# Designing a minibinder against a bacterial DUF1805 protein

The target is a bacterial DUF1805 domain-containing protein.

Target sequence: MVLVGINYNYTKESEKMNWNNLSKERIELGLPLLIVKGSKGFLACGYINAETCNKTNEACAIVSGVKTHNDMVNAEIKIVSKKAEELGVKVGMKGQAALELFR

Starting binder: SSNLSEEDRSLIRVLRIYFKPAGASEEDFRLAVRAARRLRRRGVSQADAFRVIMRGLNLFEEGDEDAMRRKLGAQ

This is the structural model for those sequences.
């Protein structure tokens, strides 16, 4: 349809990042606290300590320098918990790829 | 009732993420949720409700926000 065609890039960008079965969390602290959580683990900003995830055997991966959830999916992972590593998540991986493993 | 705002639901989900690693009981979590909802009903912002509850449980400190600002401000 013409309207759909006019917004095709917006629709295409939305279809590239699949948010199904992922919850996005944002709290407006001085810098935003950001989390994207799947069924198996979560991607978080630097407010979250990956070592805390190790204490509970939880899969988490940390990105930094992010202000939005879209920043997170494009950011490189800096730290992974042991459980996240077991799922195949690695330092240097894009957040989007980690989310496919956490979904 | 089930008339929680999306901000309230998000706050509760974030609180659970912090509580699970801290080893807090389900009862402690339920009390934190009750406190969060009371603060929100009084008009306390989502961010301030988070700060009050998490500082009261020693799970989030004033310095954590400063540390995050310094990390990004070095750009």
């Amino acid at each position: 349809m013409v309207l759909v065609g006019i917004n095709y890039n917006y629709t295409k960008e939305s279809e590239k990042m699949n948010w199904n079965n992922l919850s996005k969390e944002r709290i407006e602290l001085g810098l935003p606290l950001l989390i994207v959580k799947g069924s198996k683990g979560f991607l978080a900003c630097g407010y979250i300590n990956a070592e805390t995830c190790n204490k509970t055997n939880e899969a988490c991966a940390i990105v930094s320098g992010v202000k939005t959830h879209n920043d997170m999916v494009n950011a490189e992972i800096k730290i992974v918990s042991k459980k996240a590593e077991e799922l195949g998540v690695k330092v240097g991986m894009k957040g989007q790829a980690a989310l496919e493993l956490f979904r | 009732s089930s008339n929680l705002s999306e901000e309230d639901r998000s706050l509760i989900r974030v609180l659970r993420i912090y509580f699970k690693p801290a080893g807090a009981s389900e009862e402690d979590f339920r009390l934190a949720v009750r406190a969060a909802r009371r603060l929100r009903r009084r008009g306390v912002s989502q961010a301030d409700a988070f700060r009050v509850i998490m500082r009261g449980l020693n799970l989030f400190e004033e310095g954590d926000e400063d540390a995050m600002r310094r990390k990004l401000g070095a750009q």

Every structure and outcome here is a computed prediction, and no binding has been measured.

## Design 1

Problem: Is predicted binding stronger or weaker with Y18L?

Solution: Stronger. In the binder's first helix, Tyr18 rests against target Leu33 and Ile48, whereas Leu18 meets Ile35 and Ile48. Binder Lys20 and Pro21 also gain contacts, so the smaller side chain may let the helix settle against this hydrophobic patch. This becomes the running best.

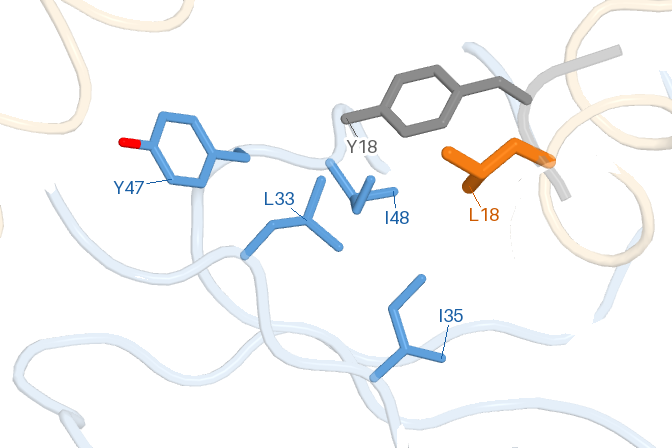
Y18L beside target Leu33, Ile35 and Ile48, with the old side chain gray, the new one orange and target residues blue. Here and below, any dashes link polar atoms that lie close in one sampled model; the discussion ignores those that don't recur across predictions.

## Design 2

Problem: Do V14I, R51M and E65F make a better predicted binder?

Solution: No, a worse one. Binder Ile14 adds target Leu33 and Met51 keeps target Leu29, but Phe65 loses the glutamate's contacts with target Leu29 and Tyr47. That loss may matter, though no swap is isolated.

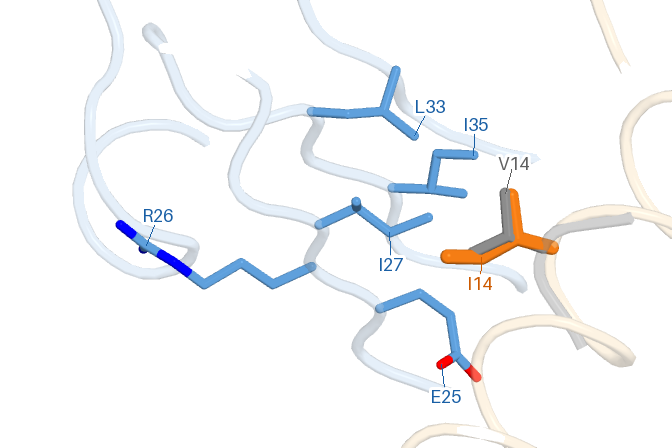
V14I near target Glu25, Ile27 and Leu33.

## Design 3

Problem: Can we introduce V14I, F50H and L72Y without losing predicted binding?

Solution: No, it falls sharply, and the binder has no reliable placement. Its Phe50, in the third helix, covers target Ile27, Leu29 and Leu33, and its Leu72 touches target Leu31. Both replacements bring polar groups to these greasy surfaces, a possible cause.

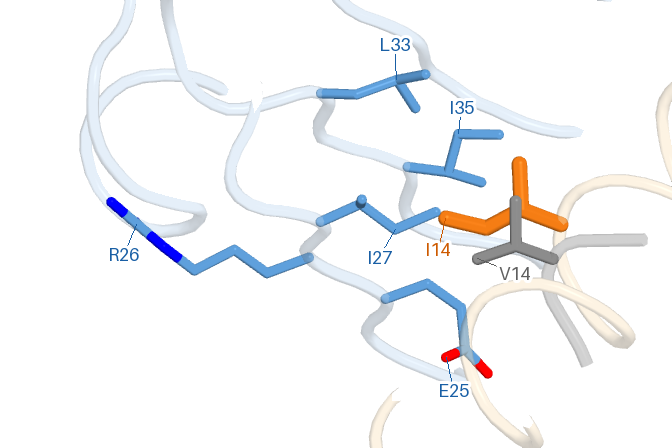
V14I with target Ile27, Leu33 and Ile35.

## Design 4

Problem: Is any binding benefit expected from N3P and K71F?

Solution: Yes, and both are carried forward. Neither the loop position nor the fourth-helix position steadily touches the target, before or after. Binder Lys20 trades a backbone hydrogen bond to target Thr56 for a salt bridge with Glu58, but the contacts do not clearly explain the gain.

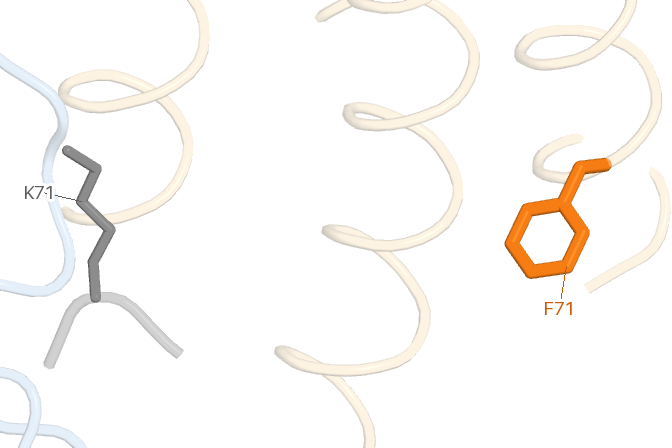
K71F, with no target residue close enough to draw.

## Design 5

Problem: With R13Q and V14N, is modelled binding stronger or weaker?

Solution: Much weaker, with no dependable pose. Binder Arg13 forms a salt bridge with target Glu25, and Val14 lies against Glu25 and Ile27. Removing a charge and a hydrophobic side chain together probably loosens the hold on this target strand.

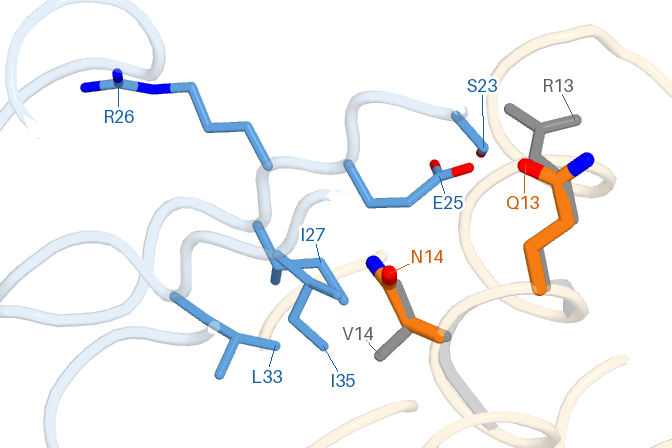
R13Q and V14N near target Glu25 and Ile27.

## Design 6

Problem: Is the V33A variant predicted to be the better binder?

Solution: No, it is far worse. Position 33, in the binder's second helix, has no steady target contact either way. Yet binder Lys20 loses target Glu58, and Pro21 loses target Phe42. The valine may support the fold that positions them.

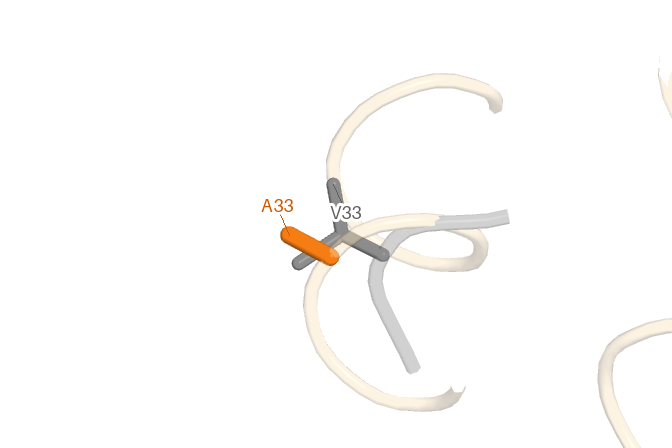
V33A, with no target residue within drawing range.

## Design 7

Problem: Can we make F50V and expect binding to hold?

Solution: No, a large drop is predicted. Binder Val50 still touches target Ile27 and Leu29 but cannot reach Leu33. Hydrophobicity alone seems insufficient: phenylalanine's size and shape appear to matter.

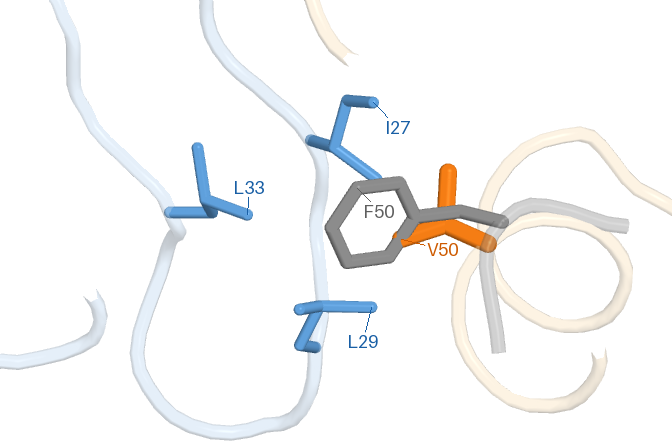
F50V facing target Ile27, Leu29 and Leu33.

## Design 8

Problem: Do I17E, L18R and K20E offer any predicted benefit?

Solution: None. They are a severe liability, leaving the binding pose uncertain. Binder Ile17 contacts target Ile35, Lys37 and Phe42, and Leu18 contacts Ile48, so charges here would likely be costly to bury. Binder Glu20 could also repel target Glu58, the lysine's partner.

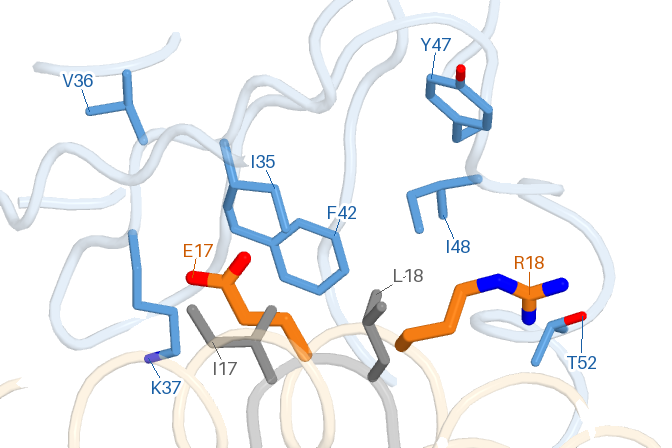
I17E and L18R near target Ile35, Lys37, Phe42 and Ile48.

## Design 9

Problem: Should I17T and L18Y give stronger or weaker predicted binding?

Solution: Far weaker, and no convincing complex emerges. The binder's Tyr18 returns, undoing an earlier gain, while Thr17 offers less nonpolar surface to target Ile35 and Phe42. The starting design docks with that tyrosine, which casts suspicion on the threonine without isolating it.

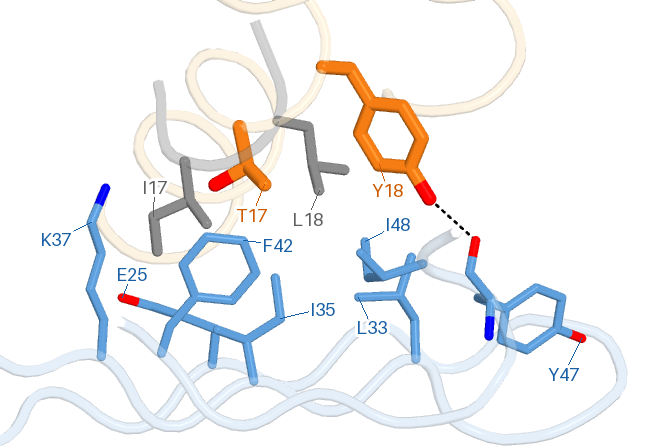
I17T and L18Y near target Ile35, Phe42 and Ile48.

## Design 10

Problem: Does A22R make a better binder in the prediction?

Solution: No, a much worse one. Binder Ala22 only grazes target Thr52, Lys55 and Thr56, while Arg22 presses on both threonines. However, binder Lys20 loses target Glu58 and Pro21 loses target Phe42, suggesting that the bulk displaces this end of the helix.

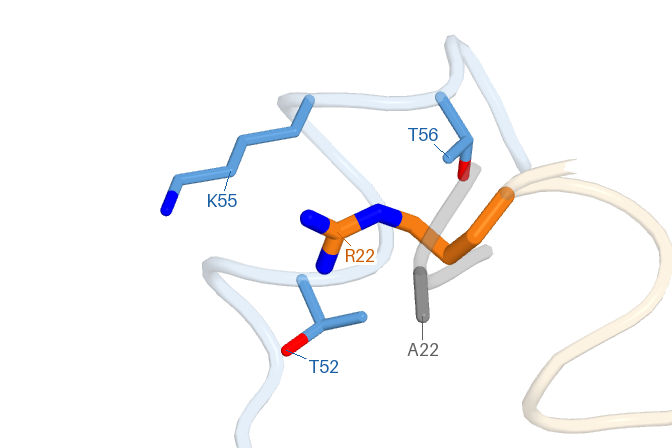
A22R beside target Thr52, Lys55 and Thr56.

## Design 11

Problem: Can K20S and A74S go in at no predicted cost?

Solution: No, modelled binding drops. Binder Ser20 cannot keep the salt bridge to target Glu58, and position 74 makes no steady contact either way. The binder shifts, with its Ile17 leaving target Ile35. The missing bridge is a plausible cause.

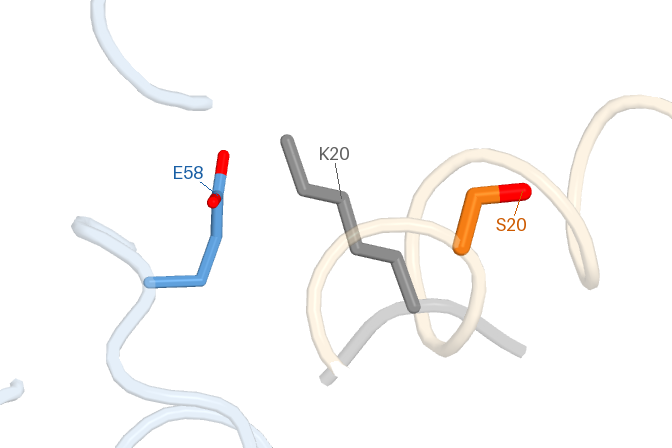
K20S near target Glu58.

## Design 12

Problem: Is there a computed benefit from Q46I and F50W?

Solution: No, there is a large penalty. Binder Ile46 keeps the glutamine's contact with target Ile27, but Trp50 loses Ile27 while retaining Leu29 and Leu33. The larger ring may fit poorly, although the two swaps cannot be separated.

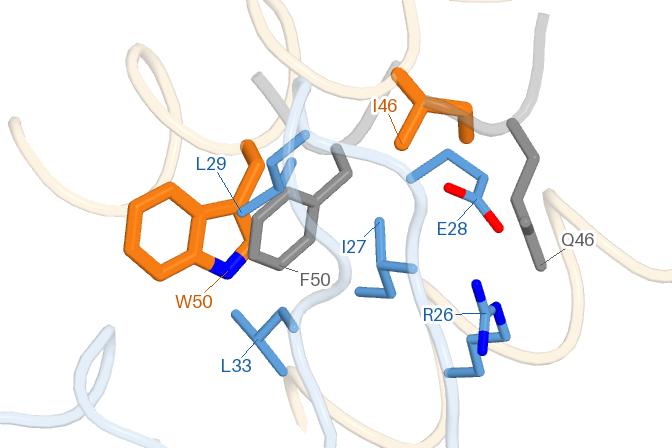
Q46I and F50W near target Ile27, Leu29 and Leu33.

## Design 13

Problem: Do S2R, Q46R and E61I strengthen or weaken predicted binding?

Solution: They strengthen it, giving a new running best. Binder Glu61 merely brushes target Thr52, whereas Ile61 lies against Thr52, Lys55 and Thr56, whose methyl and methylene groups plausibly suit it. Binder residue 46 moves from target Ile27 to Leu29, and Arg2 makes no steady contact.

The pose also shifts: binder Val14 gains target Leu33 and Ile35, and Leu18 gains Phe42, while Ser10 loses its hydrogen bond to target Glu25. No single swap can take the credit.

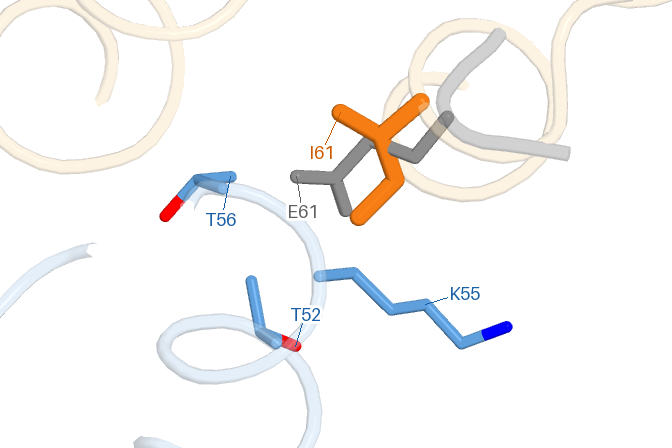
E61I beside target Thr52, Lys55 and Thr56.

## Design 14

Problem: Is the variant with L11F, A47E and E62D predicted to bind better?

Solution: No, far worse. Binder Phe11 keeps target Ile27, Glu47 adds hydrogen bonds to target Tyr47 and the Gly30 backbone, and Asp62 pairs with target Lys55. Meanwhile, binder Leu18 loses target Phe42, and Phe19 and Asn58 lose target Thr52. The new polar contacts apparently fail to compensate.

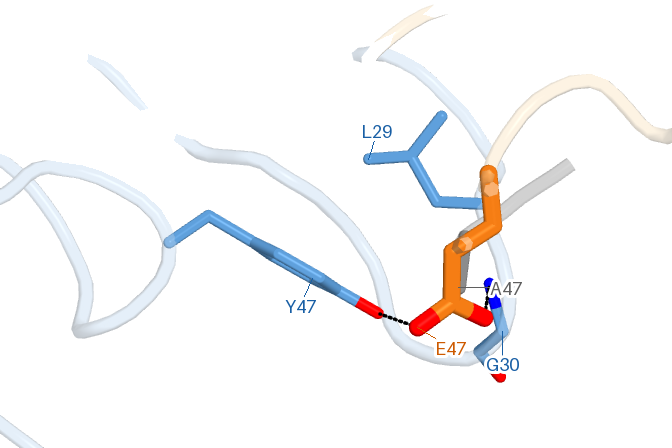
A47E near target Leu29, Gly30 and Tyr47.

## Design 15

Problem: Can we introduce A47K without sacrificing modelled binding?

Solution: Yes, it holds about steady. Binder Lys47 keeps target Leu29 and adds Tyr47, but binder Asn58 and Ile61 lose target Thr52. These changes may cancel, and the running best keeps its alanine.

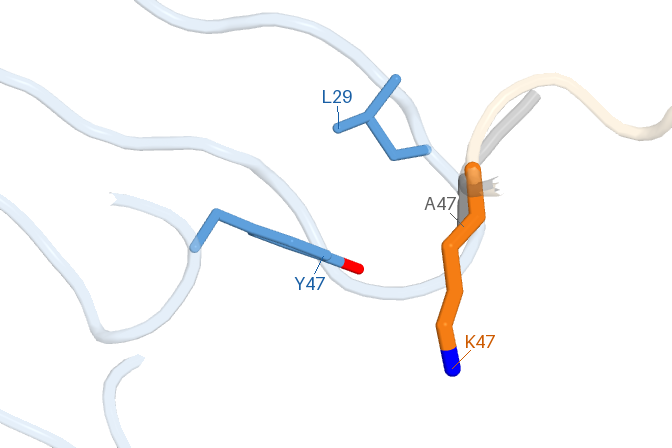
A47K beside target Leu29 and Tyr47.

## Design 16

Problem: Any predicted gain from P21G and F50I?

Solution: None. The design fares far worse and lacks a trustworthy pose. Binder Pro21 touches target Glu58, and Phe50 now spans target Leu29, Leu33 and Tyr47. Glycine may loosen the backbone, while isoleucine lacks the ring's broad face.

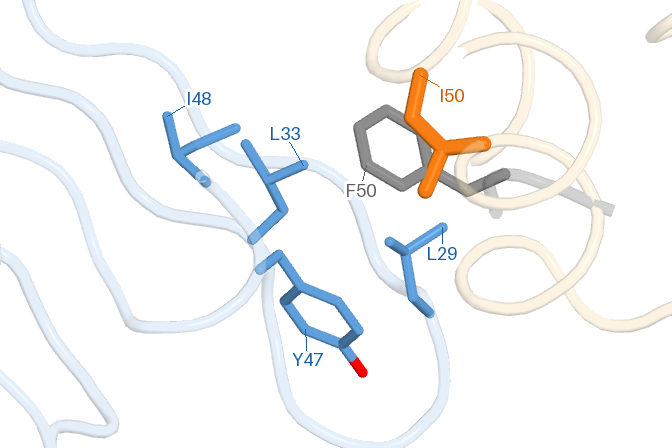
F50I near target Leu29, Leu33 and Tyr47.

## Design 17

Problem: Is computed binding stronger or weaker with F50L and E62F?

Solution: Much weaker, with no well-defined docking. Binder Glu62 hardly reaches target Lys55, whereas Phe50 has extensive contacts. Losing that ring is the likelier cause, given Design 7, but Phe62 may contribute.

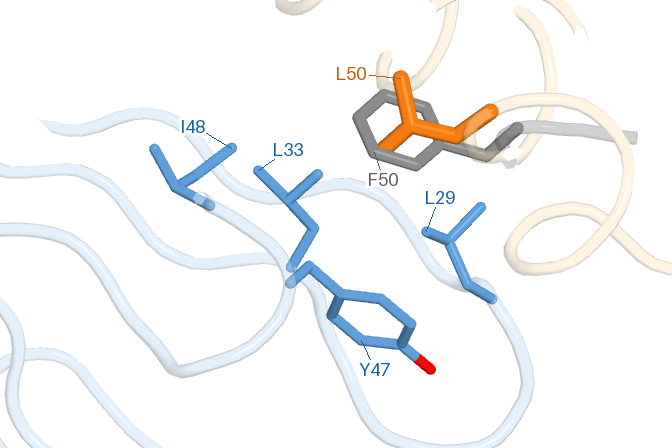
F50L with target Leu29, Leu33 and Tyr47.

## Design 18

Problem: Are I17Q and N58T predicted to improve the binder?

Solution: No, it is far worse and cannot be placed reliably. Binder Ile17 lies against target Lys37 and Phe42, and binder Asn58 hydrogen-bonds to target Thr52. Glutamine may be too polar for the first site, and threonine too short for the second.

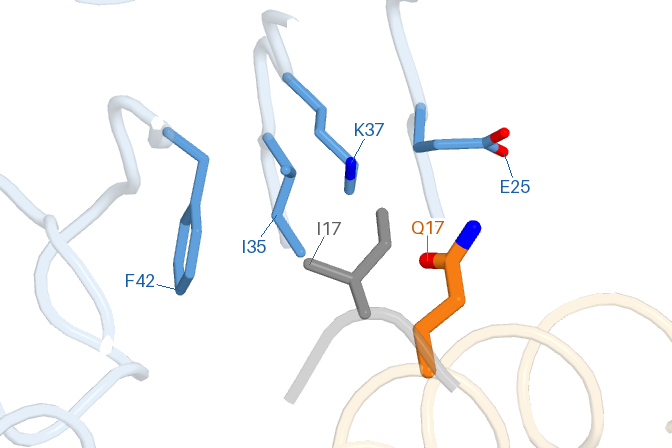
I17Q near target Lys37 and Phe42.

## What this target wants

The best overall is Design 13, which carries S2R, N3P, Y18L, Q46R, E61I and K71F. It is predicted to bind far better than the starting design, with a confidently modelled interface.

Final binder: SRPLSEEDRSLIRVLRILFKPAGASEEDFRLAVRAARRLRRRGVSRADAFRVIMRGLNLFIEGDEDAMRRFLGAQ

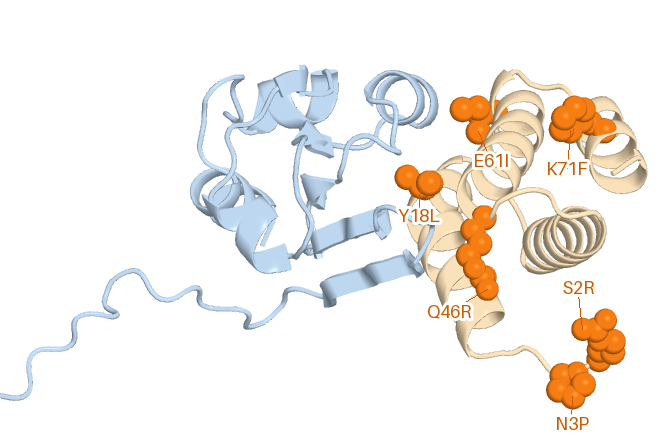
The final complex, with the target pale blue, the binder pale orange and side chains that differ from the start as orange spheres.

The predictions favor a hydrophobic face on the binder's first helix, with Leu11, Val14, Ile17 and Leu18 covering target Ile27, Leu33, Ile35, Phe42 and Ile48. At its edge, binder Arg13 supplies a positive partner for target Glu25.

On the third helix, they favor Phe50 against target Leu29, Leu33 and Tyr47. Every design replacing it fares far worse, though only valine is tested alone. Around target Thr52, Lys55 and Thr56, the favored arrangement combines nonpolar binder Phe19 and Ile61, small Ala22 and hydrogen-bonding Asn58.

The predictions argue against polar residues at binder positions 14, 17 and 18, on evidence from combined swaps. They also discourage arginine at binder position 22 and trimming binder Val33, even though it lies outside the interface. Added contacts are no guarantee of predicted improvement, especially when existing ones are lost.